Designing a minibinder against a Tll0287-like protein from Atopomonas

A single tryptophan is the only aromatic residue in the target site, a helical stretch and its neighbouring loops on a Tll0287-like domain-containing protein from Atopomonas. Every structure here, and every effect on binding, is predicted by computation rather than measured.

The target sequence, possibly one domain of the protein: MKALAVLTLALAANAVAAQTPLEAEAQDITEAFMLSLKSSLTASLQEGGPVEAIQHCQHLAPSLAEQFARKGWQVGRTSLKLRNPNNAPDEWELAQLLAFAKRLEQGEKPAALFASQQEGGEFRYMQAIVVGKPCLACHGESLTAEISQILDARYPQDKARGYTAGQLRGAFTLRKALNEP

The starting binder, 71 residues long: DENRVLSREEIERIVRLFYESDGFEPSDYLIELATDLLFARYNGRVTKGNMRRVFELLGADNFEEIYRRIQ

Backbone model:
């Protein structure tokens, strides 16, 4: 009786892209950023309505970005329909947005729509932003006259209206210079 | 002729062929979205060279084949 117990070492490394510490940190920052903005938006809408929410968001997002800047992260957002024209994507960001839009149509869940790159001593990370119901108060196809007036005054080139729930809006975009200790 | 400016129609055809080359049939919404993004990035003037760069960043090596097909 020949016992052929050959333990074949699996030579095919299914290189599941292991999440690096930098990618995990970027995801944590993005989640904290999303939660802070969503919580503040929801509270402002409940207490003061859409006008007060817009005013609060103008301050909160830069303040949050500044907090992470002190930790070496540049945190921003880019958009498919620009509310702020200074947020236009660069070429790498554009490419990732094109890929996210395809992946979303193929049925990938919004939380899975991220990408990262480490090149030239810089780490970059992007996470798709998909429109949820709270976002439609200021981004939807129908806006109150009051909301329309404040958006027109503060964002005269606003292109961020007309989204429907489930559509890709843009992405968080993060950078960190990889300076060695 | 990397400086040749592409029409919106040419860009839409390139984008459609790009997605189709992966065996994916893009919706009209996706084509419009991708095209609008390209115009936003390049301030309304999208050149052949701009499109080649985007293909490179997407990891695609078939830009010249696709470009030839839309001629």
């Amino acid at each position: 009786m020949k016992a052929l117990a050959v333990l074949t070492l699996a030579l095919a490394a299914n290189a599941v892209a292991a999440q690096t510490p930098l990618e995990a940190e970027a995801q944590d920052i993005t989640e904290a950023f999303m939660l802070s903005l969503k919580s503040s938006l929801t509270a402002s809408l409940q207490e003061g309505g859409p006008v007060e929410a817009i005013q609060h968001c103008q301050h909160l997002a830069p303040s949050l970005a500044e907090q992470f800047a002190r930790k070496g992260w540049q945190v921003g957002r880019t958009s498919l329909k620009l509310r702020n024209p200074n947020n236009a994507p660069d070429e790498w960001e554009l490419a990732q947005l094109l890929a996210f839009a395809k992946r979303l149509e193929q049925g990938e869940k919004p939380a899975a729509l991220f990408a990262s790159q480490q090149e030239g001593g810089e780490f970059r990370y992007m996470q798709a932003i998909v429109v949820g119901k709270p976002c439609l108060a200021c981004h939807g196809e129908s806006l109150t006259a009051e909301i329309s007036q404040i958006l027109d005054a503060r964002y005269p080139q606003d292109k961020a209206r007309g989204y429907t729930a489930g559509q890709l809006r843009g992405a968080f975009t993060l950078r960190k210079a990889l300076n060695e200790p | 002729d990397e400086n040749r400016v592409l029409s919106r129609e040419e860009i839409e055809r390139i984008v459609r062929l790009f997605y189709e080359s992966d065996g994916f049939e893009p919706s009209d919404y996706l084509i419009e979205l991708a095209t609008d993004l390209l115009f936003a990035r390049y301030n309304g003037r999208v050149t052949k060279g701009n499109m080649r760069r985007v293909f490179e960043l997407l990891g695609a090596d078939n830009f010249e084949e696709i470009y030839r097909r839309i001629q």

Binder helix 2 lays L30, L33 and L37 against the target, while helix 1 reaches target K102 and helix 3 meets target E91, W92 and A95. Substitutions always refer to the binder, and each candidate is built on the running best, initially this starting design.

Candidate 1 makes two substitutions, A to V at position 34 and L to D at position 58. On this prediction, they would make binding much weaker. No reliable pose emerges. A34 in helix 2 grazes target L98, and L58 in helix 3 rests on target A95. Crowding at the first or a charge against nonpolar surface at the second could be responsible.

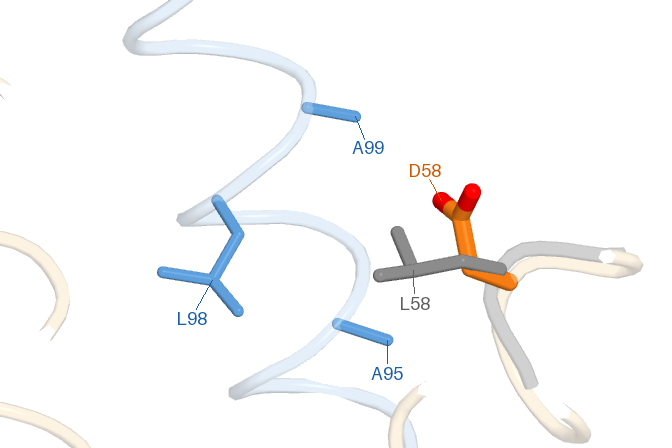
L to D at position 58, overlaid on the earlier pose near target A95, L98 and A99, with the old side chain gray, the new one orange and target residues blue. Only one of the repeated predictions is pictured each time, with dashes for its possible hydrogen bonds; the description keeps to bonds found in a majority of the models.

Candidate 2 changes L to A at position 58. The substitution appears neutral for predicted binding and is not kept. Alanine still touches target A95, suggesting that leucine's length is dispensable. Binder L33, L38 and V54 gain packing, while R41 loses its hydrogen bond to the backbone of target P89.

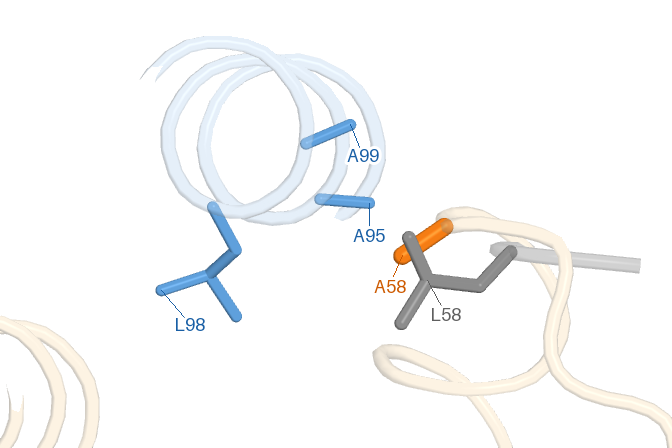
L to A at position 58, with target A95, L98 and A99.

Candidate 3 combines L to M at position 30, R to Q at position 41 and L to D at position 58. Predicted affinity drops sharply. The model cannot place this binder with confidence. In the running best, L30 lies against target A101, K102 and E105, and R41 against target D90 and L94. Glutamine removes a positive charge beside an acidic residue, though any of the three changes might matter.

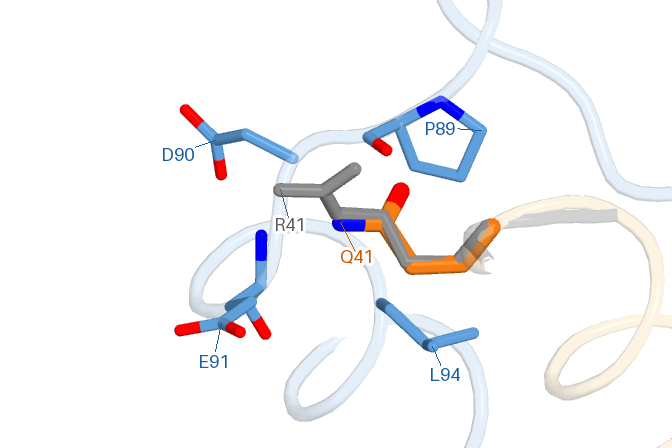
R to Q at position 41, with target P89, D90, E91 and L94.

Candidate 4 changes L to D at position 30, R to T at position 53 and V to Y at position 54. Computationally, it compares very unfavorably with the running best. With no settled pose, we can only infer causes: aspartate may repel target E105, threonine cannot keep R53's salt bridge to target E91, and tyrosine may not fit where V54 brushes target L94 and L98.

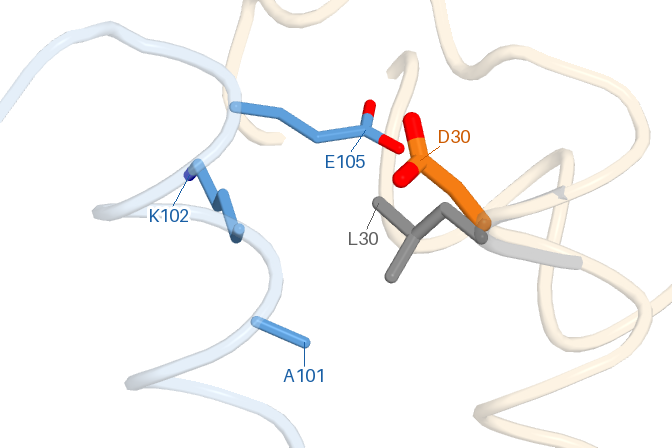
L to D at position 30, overlaid on the earlier pose near target A101, K102 and E105.

Candidate 5 pairs R to Q at position 41 with L to G at position 58. Of the two designs, the running best is by far the better predicted binder. The variant has no dependable pose. Besides the loss of arginine's charge, glycine leaves no side chain for target A95 and may loosen helix 3.

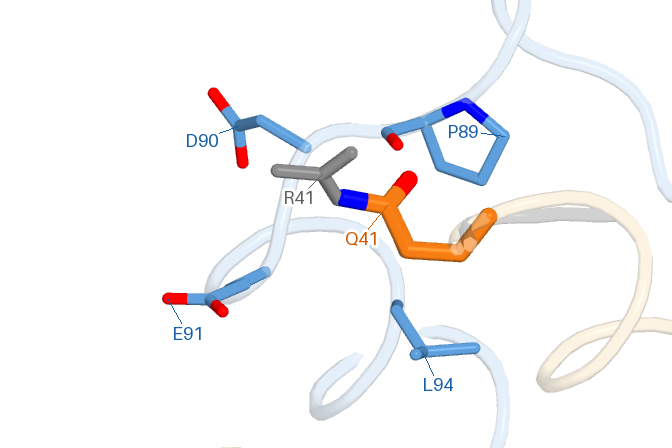
R to Q at position 41, overlaid on the earlier pose near target P89, D90, E91 and L94.

Candidate 6 changes A to R at position 40. If tested, it is expected to come out ahead, and it becomes the running best. Alanine here in helix 2 has no lasting target contact. Arginine reaches the target's loop, donating a hydrogen bond to the S79 backbone and lying against L82 and A88. Its long stem and polar tip seem well suited to exposed loop backbone.

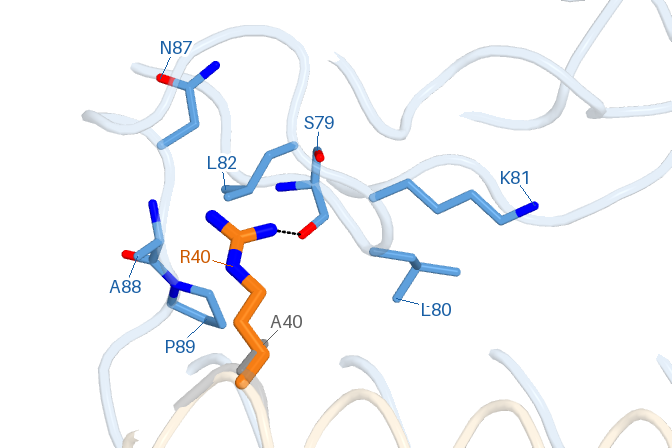
A to R at position 40, with target S79, L80, K81, L82, A88 and P89.

Candidate 7 changes I to V at position 11, F to Y at position 18 and Y to F at position 42. Together these would make predicted binding far weaker. No convincing complex forms. I11 and F18 in helix 1 have no steady target contact, while Y42 hydrogen-bonds to target E91 through a hydroxyl that phenylalanine lacks. That loss alone hardly explains so large a fall.

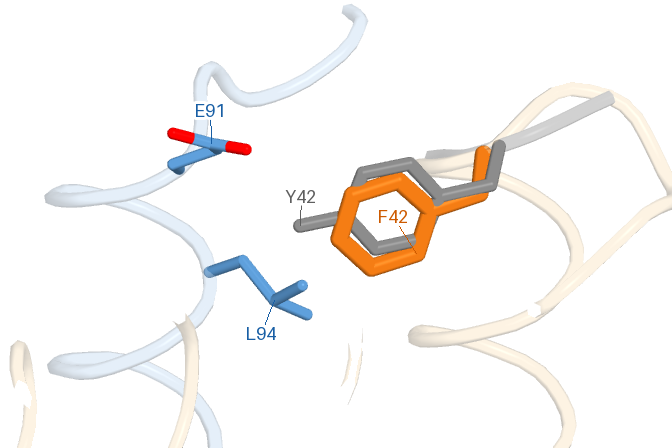
Y to F at position 42, overlaid on the earlier pose near target E91 and L94.

Candidate 8 alters helix 2 with L to D at position 30, L to F at position 37 and Y to V at position 42. These appear to compromise predicted binding severely. The pose is unresolved. L37 nestles among target L80, L94 and L98, where a rigid ring may fit poorly, but the candidate also puts an acid near target E105 and gives up the hydrogen bond to target E91.

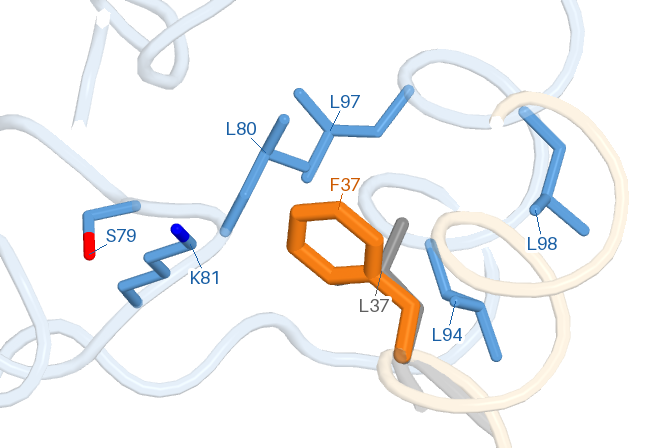
L to F at position 37, overlaid on the earlier pose near target L80, L94, L97 and L98.

Candidate 9 changes D to V at position 22, L to A at position 30 and R to K at position 41. Predicted affinity goes far down. No pose can be trusted. Valine cannot keep D22's salt bridge to target K102, and alanine offers less surface to that same lysine. K41 preserves the charge near target D90, but that does not rescue the combination.

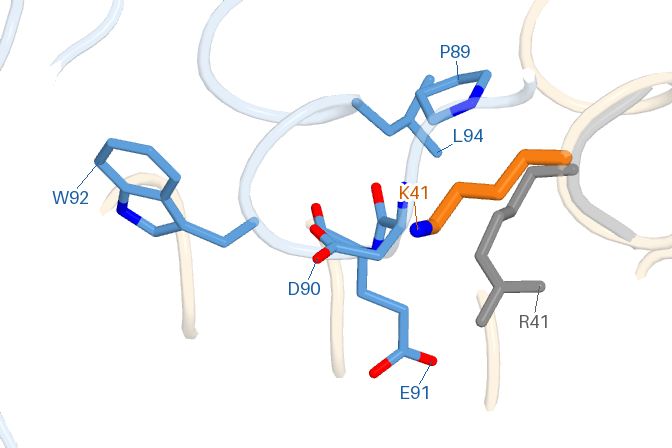
R to K at position 41, overlaid on the earlier pose near target P89, D90, E91 and L94.

Candidate 10 changes E to Q at position 25 and A to L at position 34. In the computation, it binds less well than the running best. The binder adopts a different pose: loop position 25 loses its faint contact with target E105, and position 34 leaves target L98 for target A32 and L35. Leucine may be too large for the original fit.

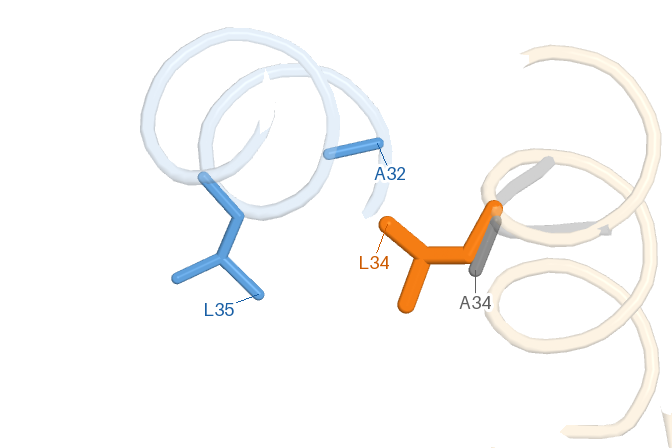
A to L at position 34, with the old binder overlaid on the new pose near target A32 and L35.

Candidate 11 changes L to D at position 33 and R to H at position 53. Between it and the running best, the prediction strongly prefers the running best. The variant finds no clear placement. Aspartate replaces a nonpolar contact with target L80, and histidine is shorter and less charged than the arginine paired with target E91. Either could contribute in this pose.

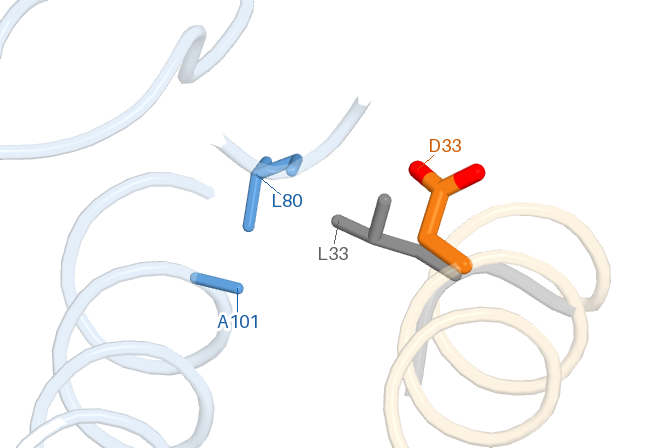
L to D at position 33, overlaid on the earlier pose near target L80 and A101.

Candidate 12 changes F to Y at position 18, Y to E at position 29 and R to H at position 53. It should come out ahead, by prediction, and is carried forward. The pose shifts. Position 18, previously without a steady contact, now packs on target K102 and bonds to it through the backbone. Position 29 trades target Q167 for a salt bridge with target K81, which binder L33 also now touches. H53 only skims target E91, and binder S27 loses its bonds to target E105.

Engaging both lysines plausibly outweighs those losses, though no substitution is isolated. Notice that Y18 and H53 each appeared in a much poorer candidate, so their company matters.

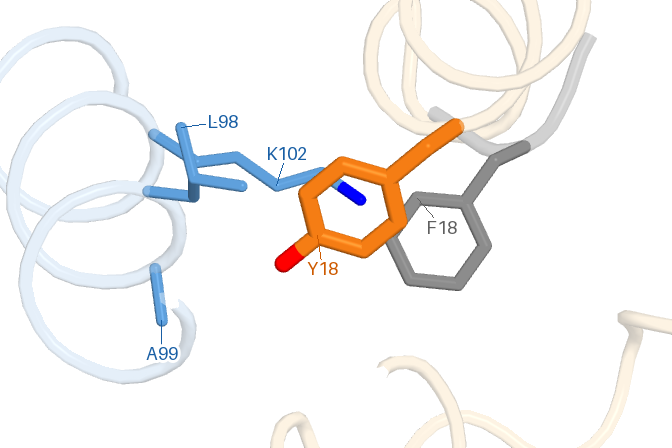
F to Y at position 18, with target L98, A99 and K102.

Candidate 13 changes A to V at position 34 and Y to V at position 42. On this prediction, binding would be much weaker. The pose becomes uncertain. Each larger residue tried at 34 has accompanied a loss, hinting at little room beside target L98, but V42 also removes both the ring and the hydroxyl that meet target E91.

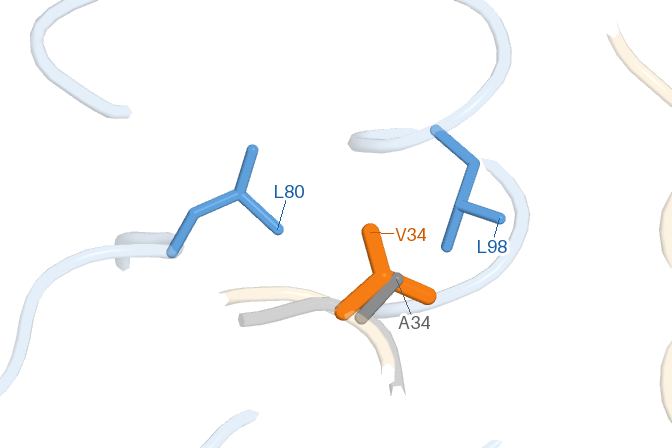
A to V at position 34, with target L80 and L98.

Candidate 14 changes D to N at position 22, F to K at position 24 and T to V at position 35. The set appears to damage predicted binding badly. No credible pose remains. Asparagine removes the charge paired with target K102, and lysine puts a like charge where loop residue F24 lay against K102 and E105, so repulsion is plausible. T35 has no regular target contact.

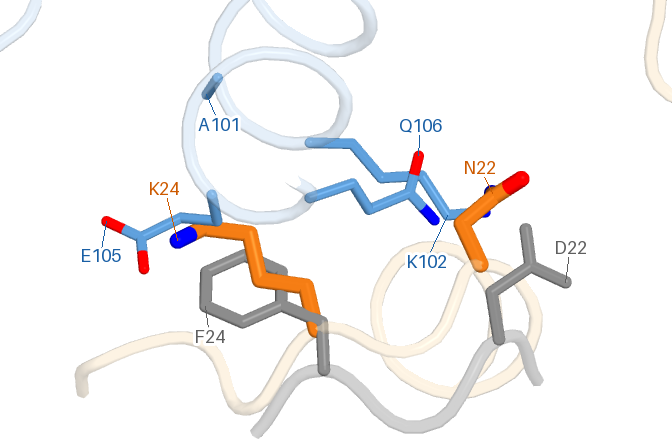
F to K at position 24 and D to N at position 22, overlaid on the earlier pose near target A101, K102, E105 and Q106.

Candidate 15 changes F to V at position 24 and V to I at position 54. Predicted affinity goes up, and both substitutions join the running best. Position 24 moves from target K102 and E105 to E105 and Q106. Position 54, which only grazed target A95, now packs on target E91. Both branched side chains may fit well against the carbon stems of polar residues, but their shares cannot be separated.

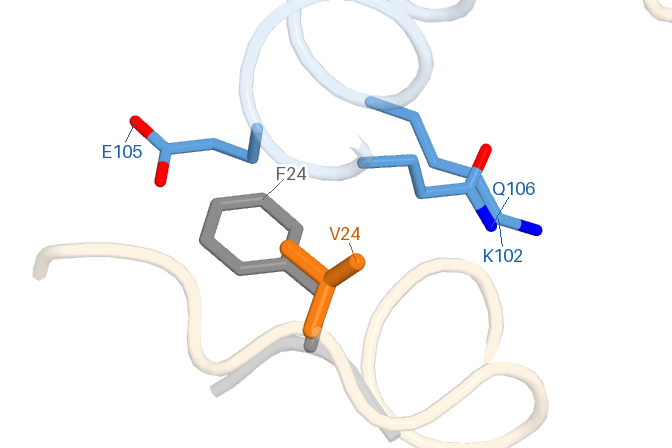
F to V at position 24, with target K102, E105 and Q106.

Candidate 16 changes L to A at position 37. Computationally, it binds comparably to the running best, which stays. Alanine keeps target L94 but loses L80 and P89. Binder R40 also loses a hydrogen bond, by now to the target P85 backbone, while L30 regains target A101. The contacts do not explain why these losses cost so little.

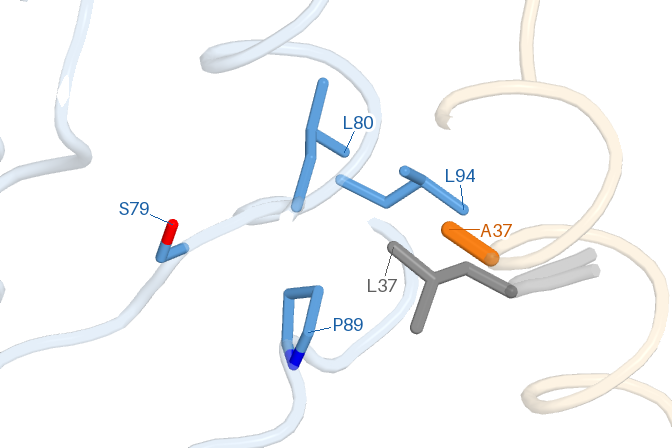
L to A at position 37, with target S79, L80, P89 and L94.

Candidate 17 changes L to D at position 33 and Y to F at position 42. Neither it nor the running best is the clearly better predicted binder, so it is set aside. Position 33 now faces target K81, rather than L80 as in candidate 11, and aspartate adds a salt bridge to the packing, probably why it is tolerated here. F42 still rests on target E91 without the hydrogen bond, and binder R41 gains a salt bridge to that glutamate.

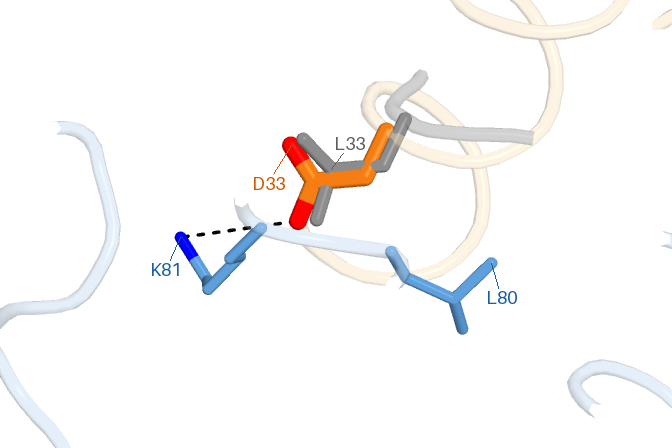
L to D at position 33, with target L80 and K81.

Candidate 18 changes Y to F at position 42 and L to A at position 58. If tested, it is predicted to finish level with the running best, and it is not adopted. F42 again keeps its packing on target E91, while A58 holds target A95 but loses A99. The hydroxyl seems optional in this design, which cautions against blaming it alone for candidate 7.

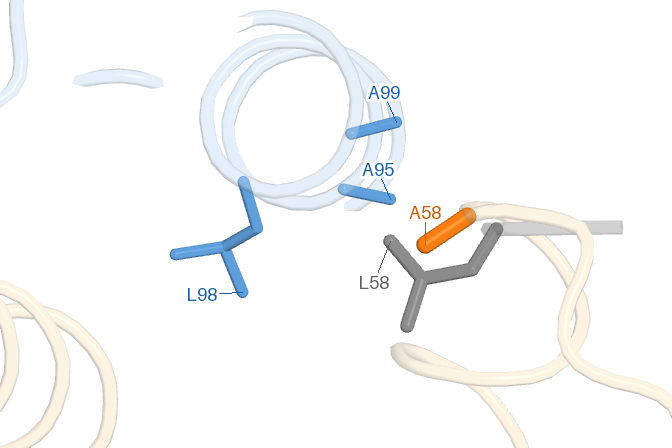
L to A at position 58, with target A95, L98 and A99.

The best design overall is candidate 15, with a confidently modelled interface and far better predicted binding than the start. It carries Y18, V24, E29, R40, H53 and I54.

Its sequence: DENRVLSREEIERIVRLYYESDGVEPSDELIELATDLLFRRYNGRVTKGNMRHIFELLGADNFEEIYRRIQ

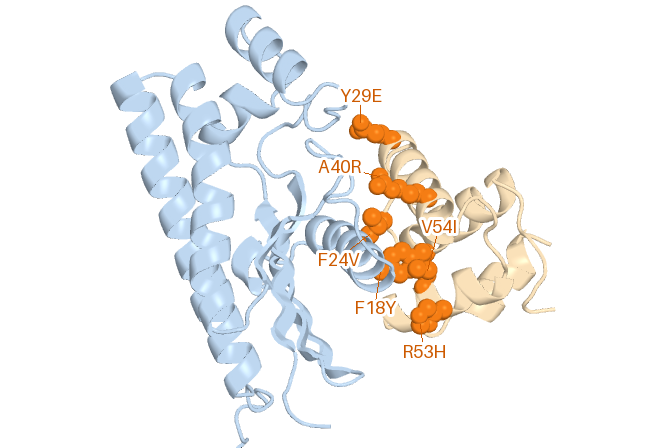
The final complex, with the target pale blue, the binder pale orange and side chains that differ from the start as orange spheres.

The predictions favor a binder with a nonpolar centre and charged edges. Binder A34, L37 and L38 cover target L98, L80 and L94, with alanine tolerated at 37. Acids at binder positions 22 and 29 pair with target K102 and K81, and tyrosines at 18 and 19 lie against K102. Arginine at 40 reaches the target's loop backbone and is the only gain traced to a single substitution. Around target E91, the favored arrangement is R41, an aromatic ring at 42, I54 and L57, which also touches target W92. Valine suits position 24 beside target E105 and Q106, and either leucine or alanine suits 58 beside target A95.

The predictions argue against enlarging position 34, replacing L30 or R41, removing the charge at 22, or placing lysine at 24, phenylalanine at 37, valine at 42, or aspartate or glycine at 58. All of these were tried only in combination, so each is a caution rather than a rule.